Target, cytochrome c from Paracoccaceae: MKFAHALVIATTFGISPGLLAAQDYSAAVKARQGQFRIMALNLGVLGGMAKGEIAYDAEMAEMAAENLEMISELHEAPLWLEDSSNMDIEGTRALPSIWDENEDFLAKWAAFGEAAEQLEEIADDGQAGLGAAVGAVGKTCGACHDAHRQPSS

Starting binder, an 89-residue minibinder: SEFEGLSDDEAEERFDERLDRELEEFREEHPDSEELVERLREAAESRDGLESFQPPDNLEGVSEETREDFKRLLGKIFRAFLEVFVTQM

Backbone model:
């Protein structure tokens, strides 16, 4: 009679926590896309000032550059949940390489951070150096997109 | 914005159409701009080139007015490019 109870324990293993790990991937995708919209707005203002489309204003240039630098220091992990690539979620162009080649992704994000820090250091010093610093940030955007964004159709 | 509500592919097509139109209008307005326009077209053929494109400072035969107007064009194109291509992750 005591021997029959051992078999029942083996059948209760089938409940998978994976179904309960329904993290809000849609919210994380929307959040990182929002982060990139903030980045695009601030870098665009600085680029416009550098090129004479927008009148240079040292205080606004400093605020825009500071925003980029601060974004580079956010903890990115909550925005980049595993299994939130373009193979898993509709409406993102993020490639699986962000996770499969995570050291490269992190290195490219760090390169953005370094360029953003340098831009922040000179943004309120006048228009003259702004173009080169914005260009340096732009190169880091392209490097990441080449490696980790789905190509255009 | 002219890109609001568009899918990613629609926004990229819209950007390409705008870039072509802006460059044609600039070339017509500025007869001395052919080299500047050609360099920007070459940069645009590899998307990464637009992110960091810098026009040459002292291109012969190009007036200061044309160079300053080209810089303003670049500012407009750069902002549109960022809106379309940076936000797709």
């Amino acid at each position: 009679m005591k021997f029959a109870h051992a078999l029942v324990i083996a059948t209760t293993f089938g409940i998978s926590p994976g179904l309960l790990a329904a993290q809000d991937y849609s919210a994380a995708v929307k959040a990182r896309q929002g982060q990139f919209r903030i980045m695009a707005l601030n870098l665009g203002v600085l680029g416009g000032m550098a090129k004479g489309e927008i009148a240079y204003d040292a205080e606004m240039a400093e605020m825009a550059a500071e925003n980029l630098e601060m974004i580079s220091e956010l903890h990115e992990a909550p925005l980049w949940l595993e299994d939130s690539s373009n193979m898993d979620i509709e409406g993102t162009r993020a490639l699986p390489s962000i996770w499969d080649e995570n050291e490269d992704f992190l290195a490219k994000w760090a390169a953005f951070g370094e360029a953003a820090e340098q831009l922040e250091e000179i943004a309120d010093d006048g228009q003259a150096g702004l173009g080169a610093a914005v260009g340096a940030v732009g190169k880091t955007c392209g490097a990441c997109h080449d490696a980790h964004r789905q190509p255009s159709s | 914005s002219e890109f609001e509500g568009l899918s990613d592919d629609e926004a990229e097509e819209r950007f390409d159409e705008r870039l072509d139109r802006e460059l044609e209008e600039f070339r017509e307005e500025h007869p001395d701009s052919e080299e500047l326009v050609e360099r920007l077209r070459e940069a645009a053929e590899s998307r990464d080139g637009l992110e960091s494109f810098q026009p040459p400072d002292n291109l012969e035969g190009v007036s200061e007015e044309t160079r300053e107007d080209f810089k303003r064009l670049l500012g407009k194109i750069f902002r549109a490019f960022l809106e379309v291509f940076v936000t797709q992750m």

The site is a mostly helical face of the target, where F36, A40 and L43 lie alongside a glycine-rich stretch leading to C141 and H145. Charged target residues, including K51, E53, R93 and R149, border it. The starting binder covers this face mainly with helix 4 and its C-terminal tail, assisted by helices 1 and 3.

All structures and binding changes come from a computational model, and none is measured. Each design makes one substitution in the reference, the best binder up to that point.

## Design 1: D48Y

Binder D48, in helix 3, has no lasting contact with the target. The D48Y variant ties with the reference on predicted affinity and is set aside. The tyrosine lies against target G142, A143 and D146, while binder D8 loses contact with target R93. The added surface seems to bring no net benefit.

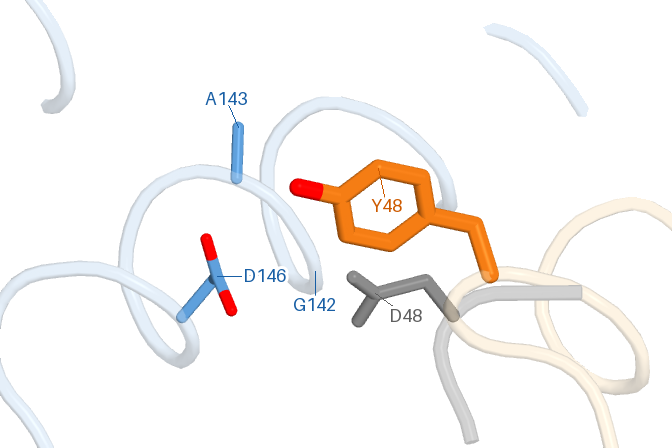
D48Y beside target G142, A143 and D146, with the old side chain in gray, the new one in orange and target residues in blue. Dashes in these pictures mark polar contacts in a single prediction; the discussion ignores those that don't recur across predictions.

## Design 2: L82K

Binder L82, in helix 4, rests against target L43. The modelled interface after L82K is much less stable, and leucine stays. The variant yields no reliable bound arrangement. A likely reason is that lysine brings a charge into a nonpolar contact, where shedding its water is costly.

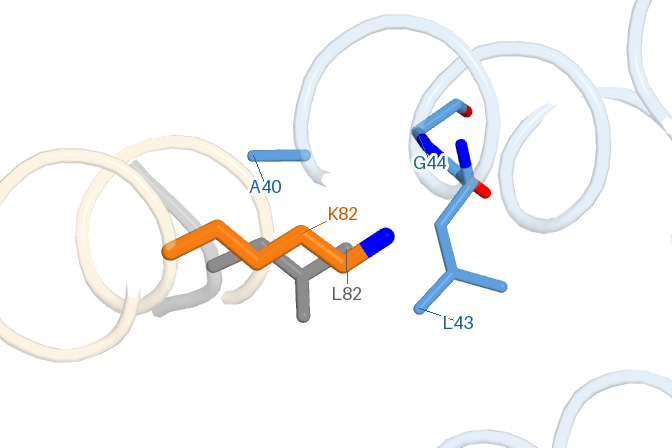
L82K with target A40, L43 and G44.

## Design 3: F53M

Binder F53, in the loop after helix 3, makes no sustained target contact. In the computed complex, the F53M variant binds more favorably and becomes the reference. The backbone of M53 hydrogen-bonds to target K51, although contacts from binder S52 to target G135 and binder F78 to target V134 disappear. Since the new bond uses the backbone, the flexible methionine may help indirectly by letting the loop settle differently.

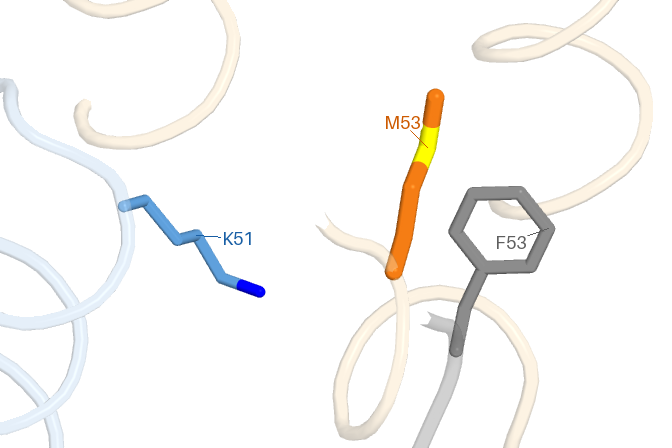
F53M with target K51.

## Design 4: R47Y

Binder R47, in the loop before helix 3, does not consistently reach the target. For the R47Y variant, predicted binding is essentially unchanged, so arginine remains. The ring meets target C141, G142 and H145, and binder D9 gains a hydrogen bond to target S153. Binder F78, however, loses target L43, and these changes may cancel.

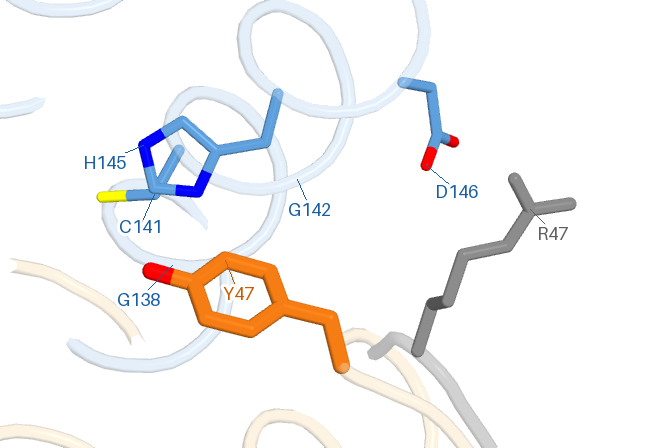
R47Y with target G138, C141, G142, H145 and D146.

## Design 5: E12A

Binder E12, in helix 1, forms a salt bridge with target R93 and a hydrogen bond with target S152. The E12A variant loses to the reference on predicted affinity and is dropped. Alanine makes neither interaction, and renewed contact between binder F78 and target V134 apparently cannot make up for the missing carboxylate.

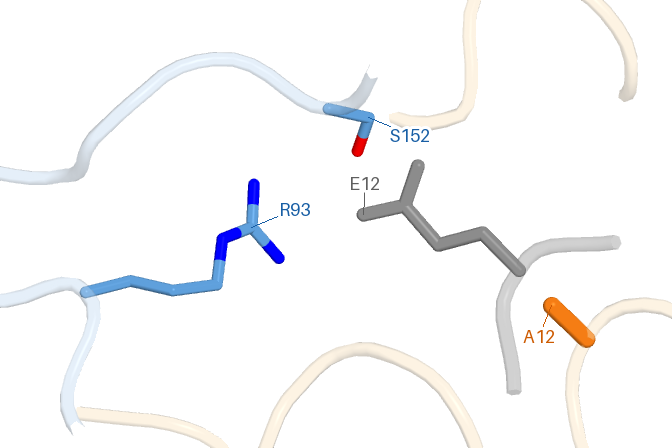
E12A with target R93 and S152.

## Design 6: T87L

Binder T87, in the tail, touches target F36 and R37. The modelled interface after T87L is about as stable as before, and threonine is kept. Leucine extends to target A40, and binder D8 and D9 gain polar contacts with target R93 and S153, respectively. Against this, binder Q88 loses its packing with target R93, and binder M89 its backbone bond to target R32. The larger side chain may simply shift the tail.

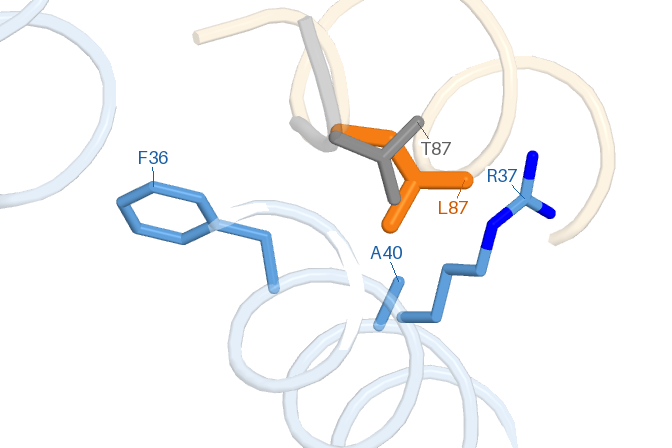
T87L with target F36, R37 and A40.

## Design 7: M89E

The binder's terminal M89 nestles among target F36, W80, H145 and R149, with its backbone hydrogen-bonded to target R32 and T92. In the computed complex, the M89E variant binds less favorably and is not retained. Glutamate forms a salt bridge with target R32 and hydrogen bonds with T92 and the R93 backbone. It keeps F36 but leaves W80, H145 and R149, suggesting that filling this partly aromatic pocket is worth more than the new polar bonds.

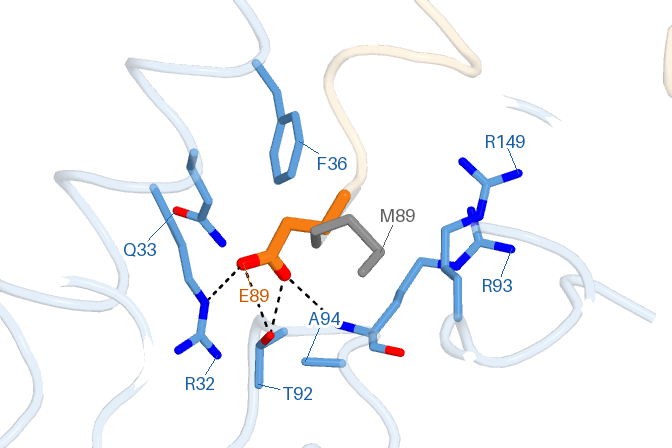
M89E with target R32, Q33, F36, T92, R93, A94 and R149.

## Design 8: P55E

Binder P55, in the loop after helix 3, lies against target K51. For the P55E variant, predicted binding deteriorates sharply, so proline stays. The model cannot place this variant on the target with confidence. Although glutamate could in principle pair with the lysine, proline's rigid ring may be needed to shape the loop.

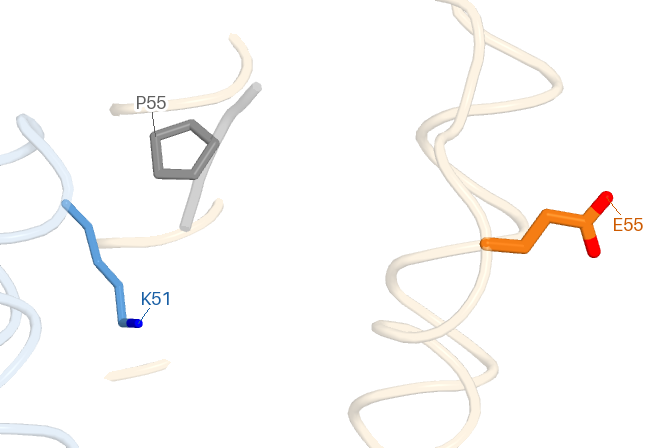
P55E with target K51, the variant overlaid on the earlier design's pose.

## Design 9: E51F

Binder E51, in helix 3, contacts target G138. The E51F variant wins on predicted affinity by a large margin and becomes the reference, carrying F53M with it. Phenylalanine reaches target L43 and C141 as well as G138, and its backbone hydrogen-bonds to target K51. Binder D9 also gains a bond to target S153. Glycine leaves room for a ring, and this uncharged patch probably suits an aromatic group much better than a carboxylate.

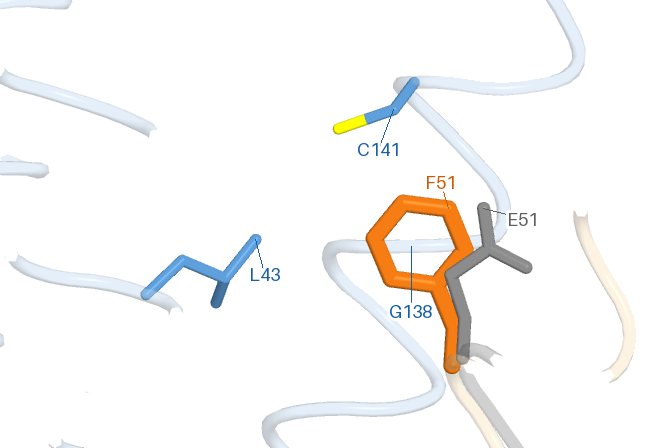
E51F with target L43, G138 and C141.

## Design 10: K71E

Binder K71, in helix 4, sits against target G52. The modelled interface after K71E is about as stable as before, and the substitution is not adopted. Glutamate keeps the same contact, so charge here appears to matter little.

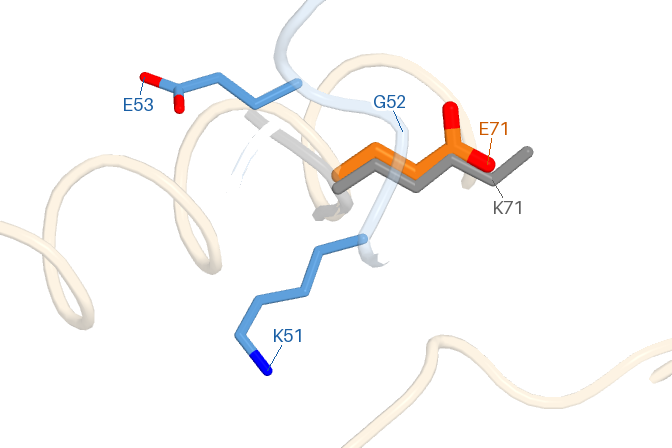
K71E with target K51, G52 and E53.

## Design 11: V86L

Binder V86, at the end of helix 4, only grazes target F36, A40, H145 and R149. In the computed complex, the V86L variant binds more favorably and becomes the reference. Leucine fits against target M39, A40 and C141, plausibly filling nonpolar space that valine is too short to reach. The tail adjusts as well: binder Q88 engages target R149, and binder M89 exchanges target F36 for A94.

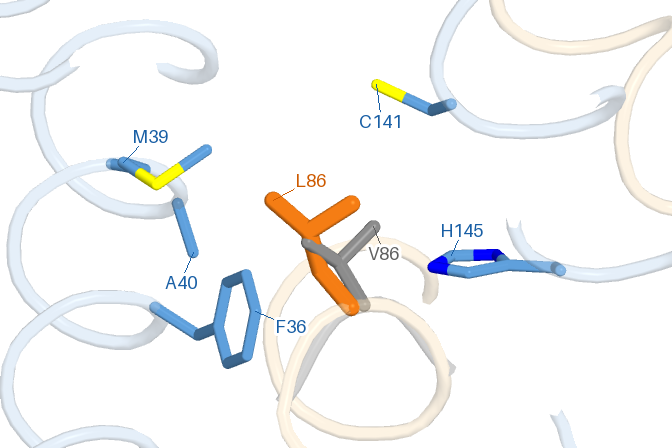
V86L with target F36, M39, A40, C141 and H145.

## Design 12: D48S

In the current reference, binder D48 lies near the similarly charged target D146. For the D48S variant, predicted binding stays about the same, and aspartate remains. Serine removes the charge but makes no lasting contact. Any repulsion is probably weak, consistent with the tie for D48Y.

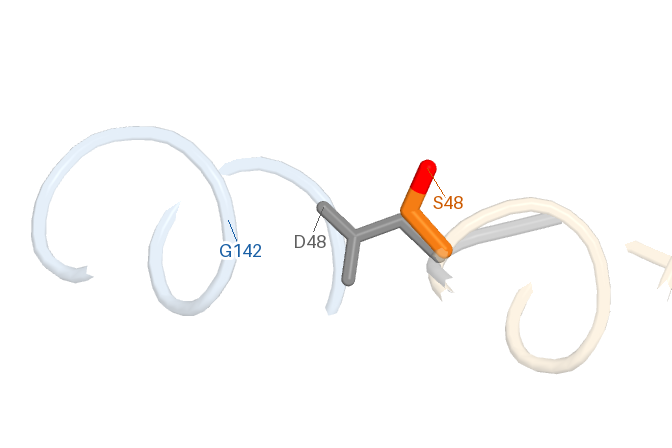
D48S with target G142.

## Design 13: K76R

Binder K76, in helix 4, just brushes target E53. The K76R variant ties on predicted affinity and is not carried forward. Arginine makes the same marginal contact, so exchanging one positive group for another seems to add nothing.

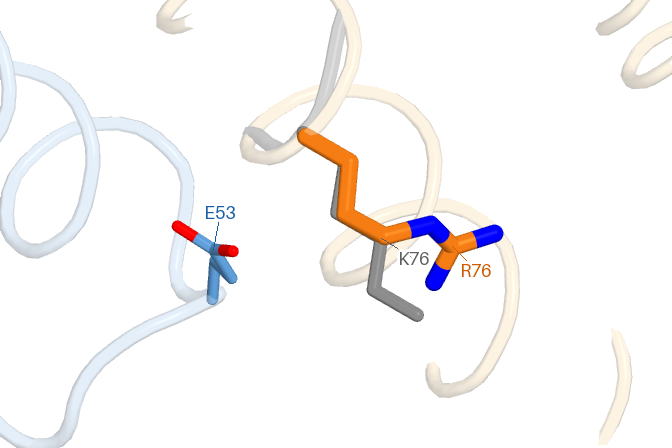
K76R with target E53.

## Design 14: K71Q

Binder K71 still adjoins target G52. The modelled interface after K71Q is comparable in stability, and lysine is kept. Glutamine preserves the contact, and binder R72 now touches target E53. Positive, negative and neutral side chains thus fare alike at position 71, as might be expected at an exposed edge.

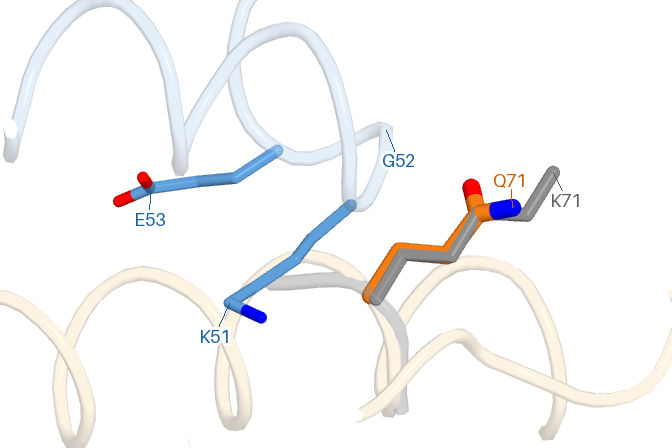
K71Q with target K51, G52 and E53.

## Design 15: E12G

Binder E12 retains its salt bridge to target R93 and hydrogen bond to target S152. In the computed complex, the E12G variant binds less favorably and is discarded. Both interactions vanish, along with the salt bridge from binder D9 to target R93 and some packing by binder F51 and T87. New contacts, including a salt bridge from binder R47 to target D146, do not compensate. Glycine may loosen the helix, but alanine also loses here, which points to the missing carboxylate as the shared cause.

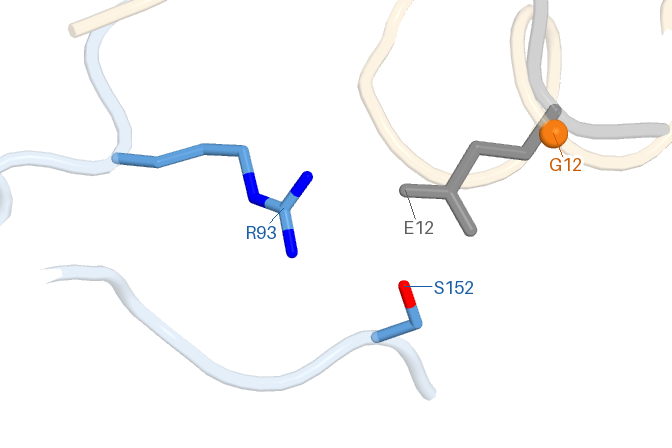
E12G with target R93 and S152.

## Final design and target preferences

The best design combines F53M, E51F and V86L. It is predicted to bind far better than the starting binder, with a confidently modelled interface.

Final binder: SEFEGLSDDEAEERFDERLDRELEEFREEHPDSEELVERLREAAESRDGLFSMQPPDNLEGVSEETREDFKRLLGKIFRAFLEVFLTQM

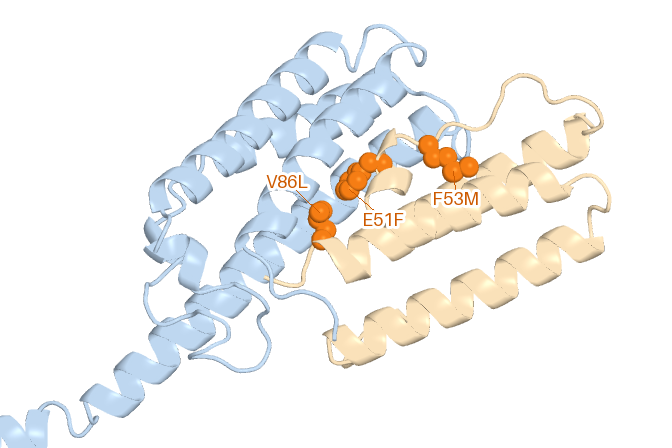
The final complex, with the target in pale blue, the binder in pale orange and side chains that differ from the start as orange spheres.

The predictions favor nonpolar side chains at the center of the site: an aromatic ring at binder position 51 against target G138 and C141, leucine at 82 against target A40 and L43, and leucine at 86 against target M39, A40 and C141. Methionine at binder position 89 suits the pocket by target W80. Near target K51, they favor methionine at binder position 53 and proline at 55, possibly for loop shape. At the rim, they favor glutamate at binder position 12, paired with target R93 and S152.

The changes to avoid are introducing charge at binder position 82 or 89, replacing P55 with glutamate, and stripping the carboxylate from E12. Binder positions 47, 48, 71, 76 and 87 tolerate the substitutions tried, but extra contacts or altered charge there bring no clear predicted gain.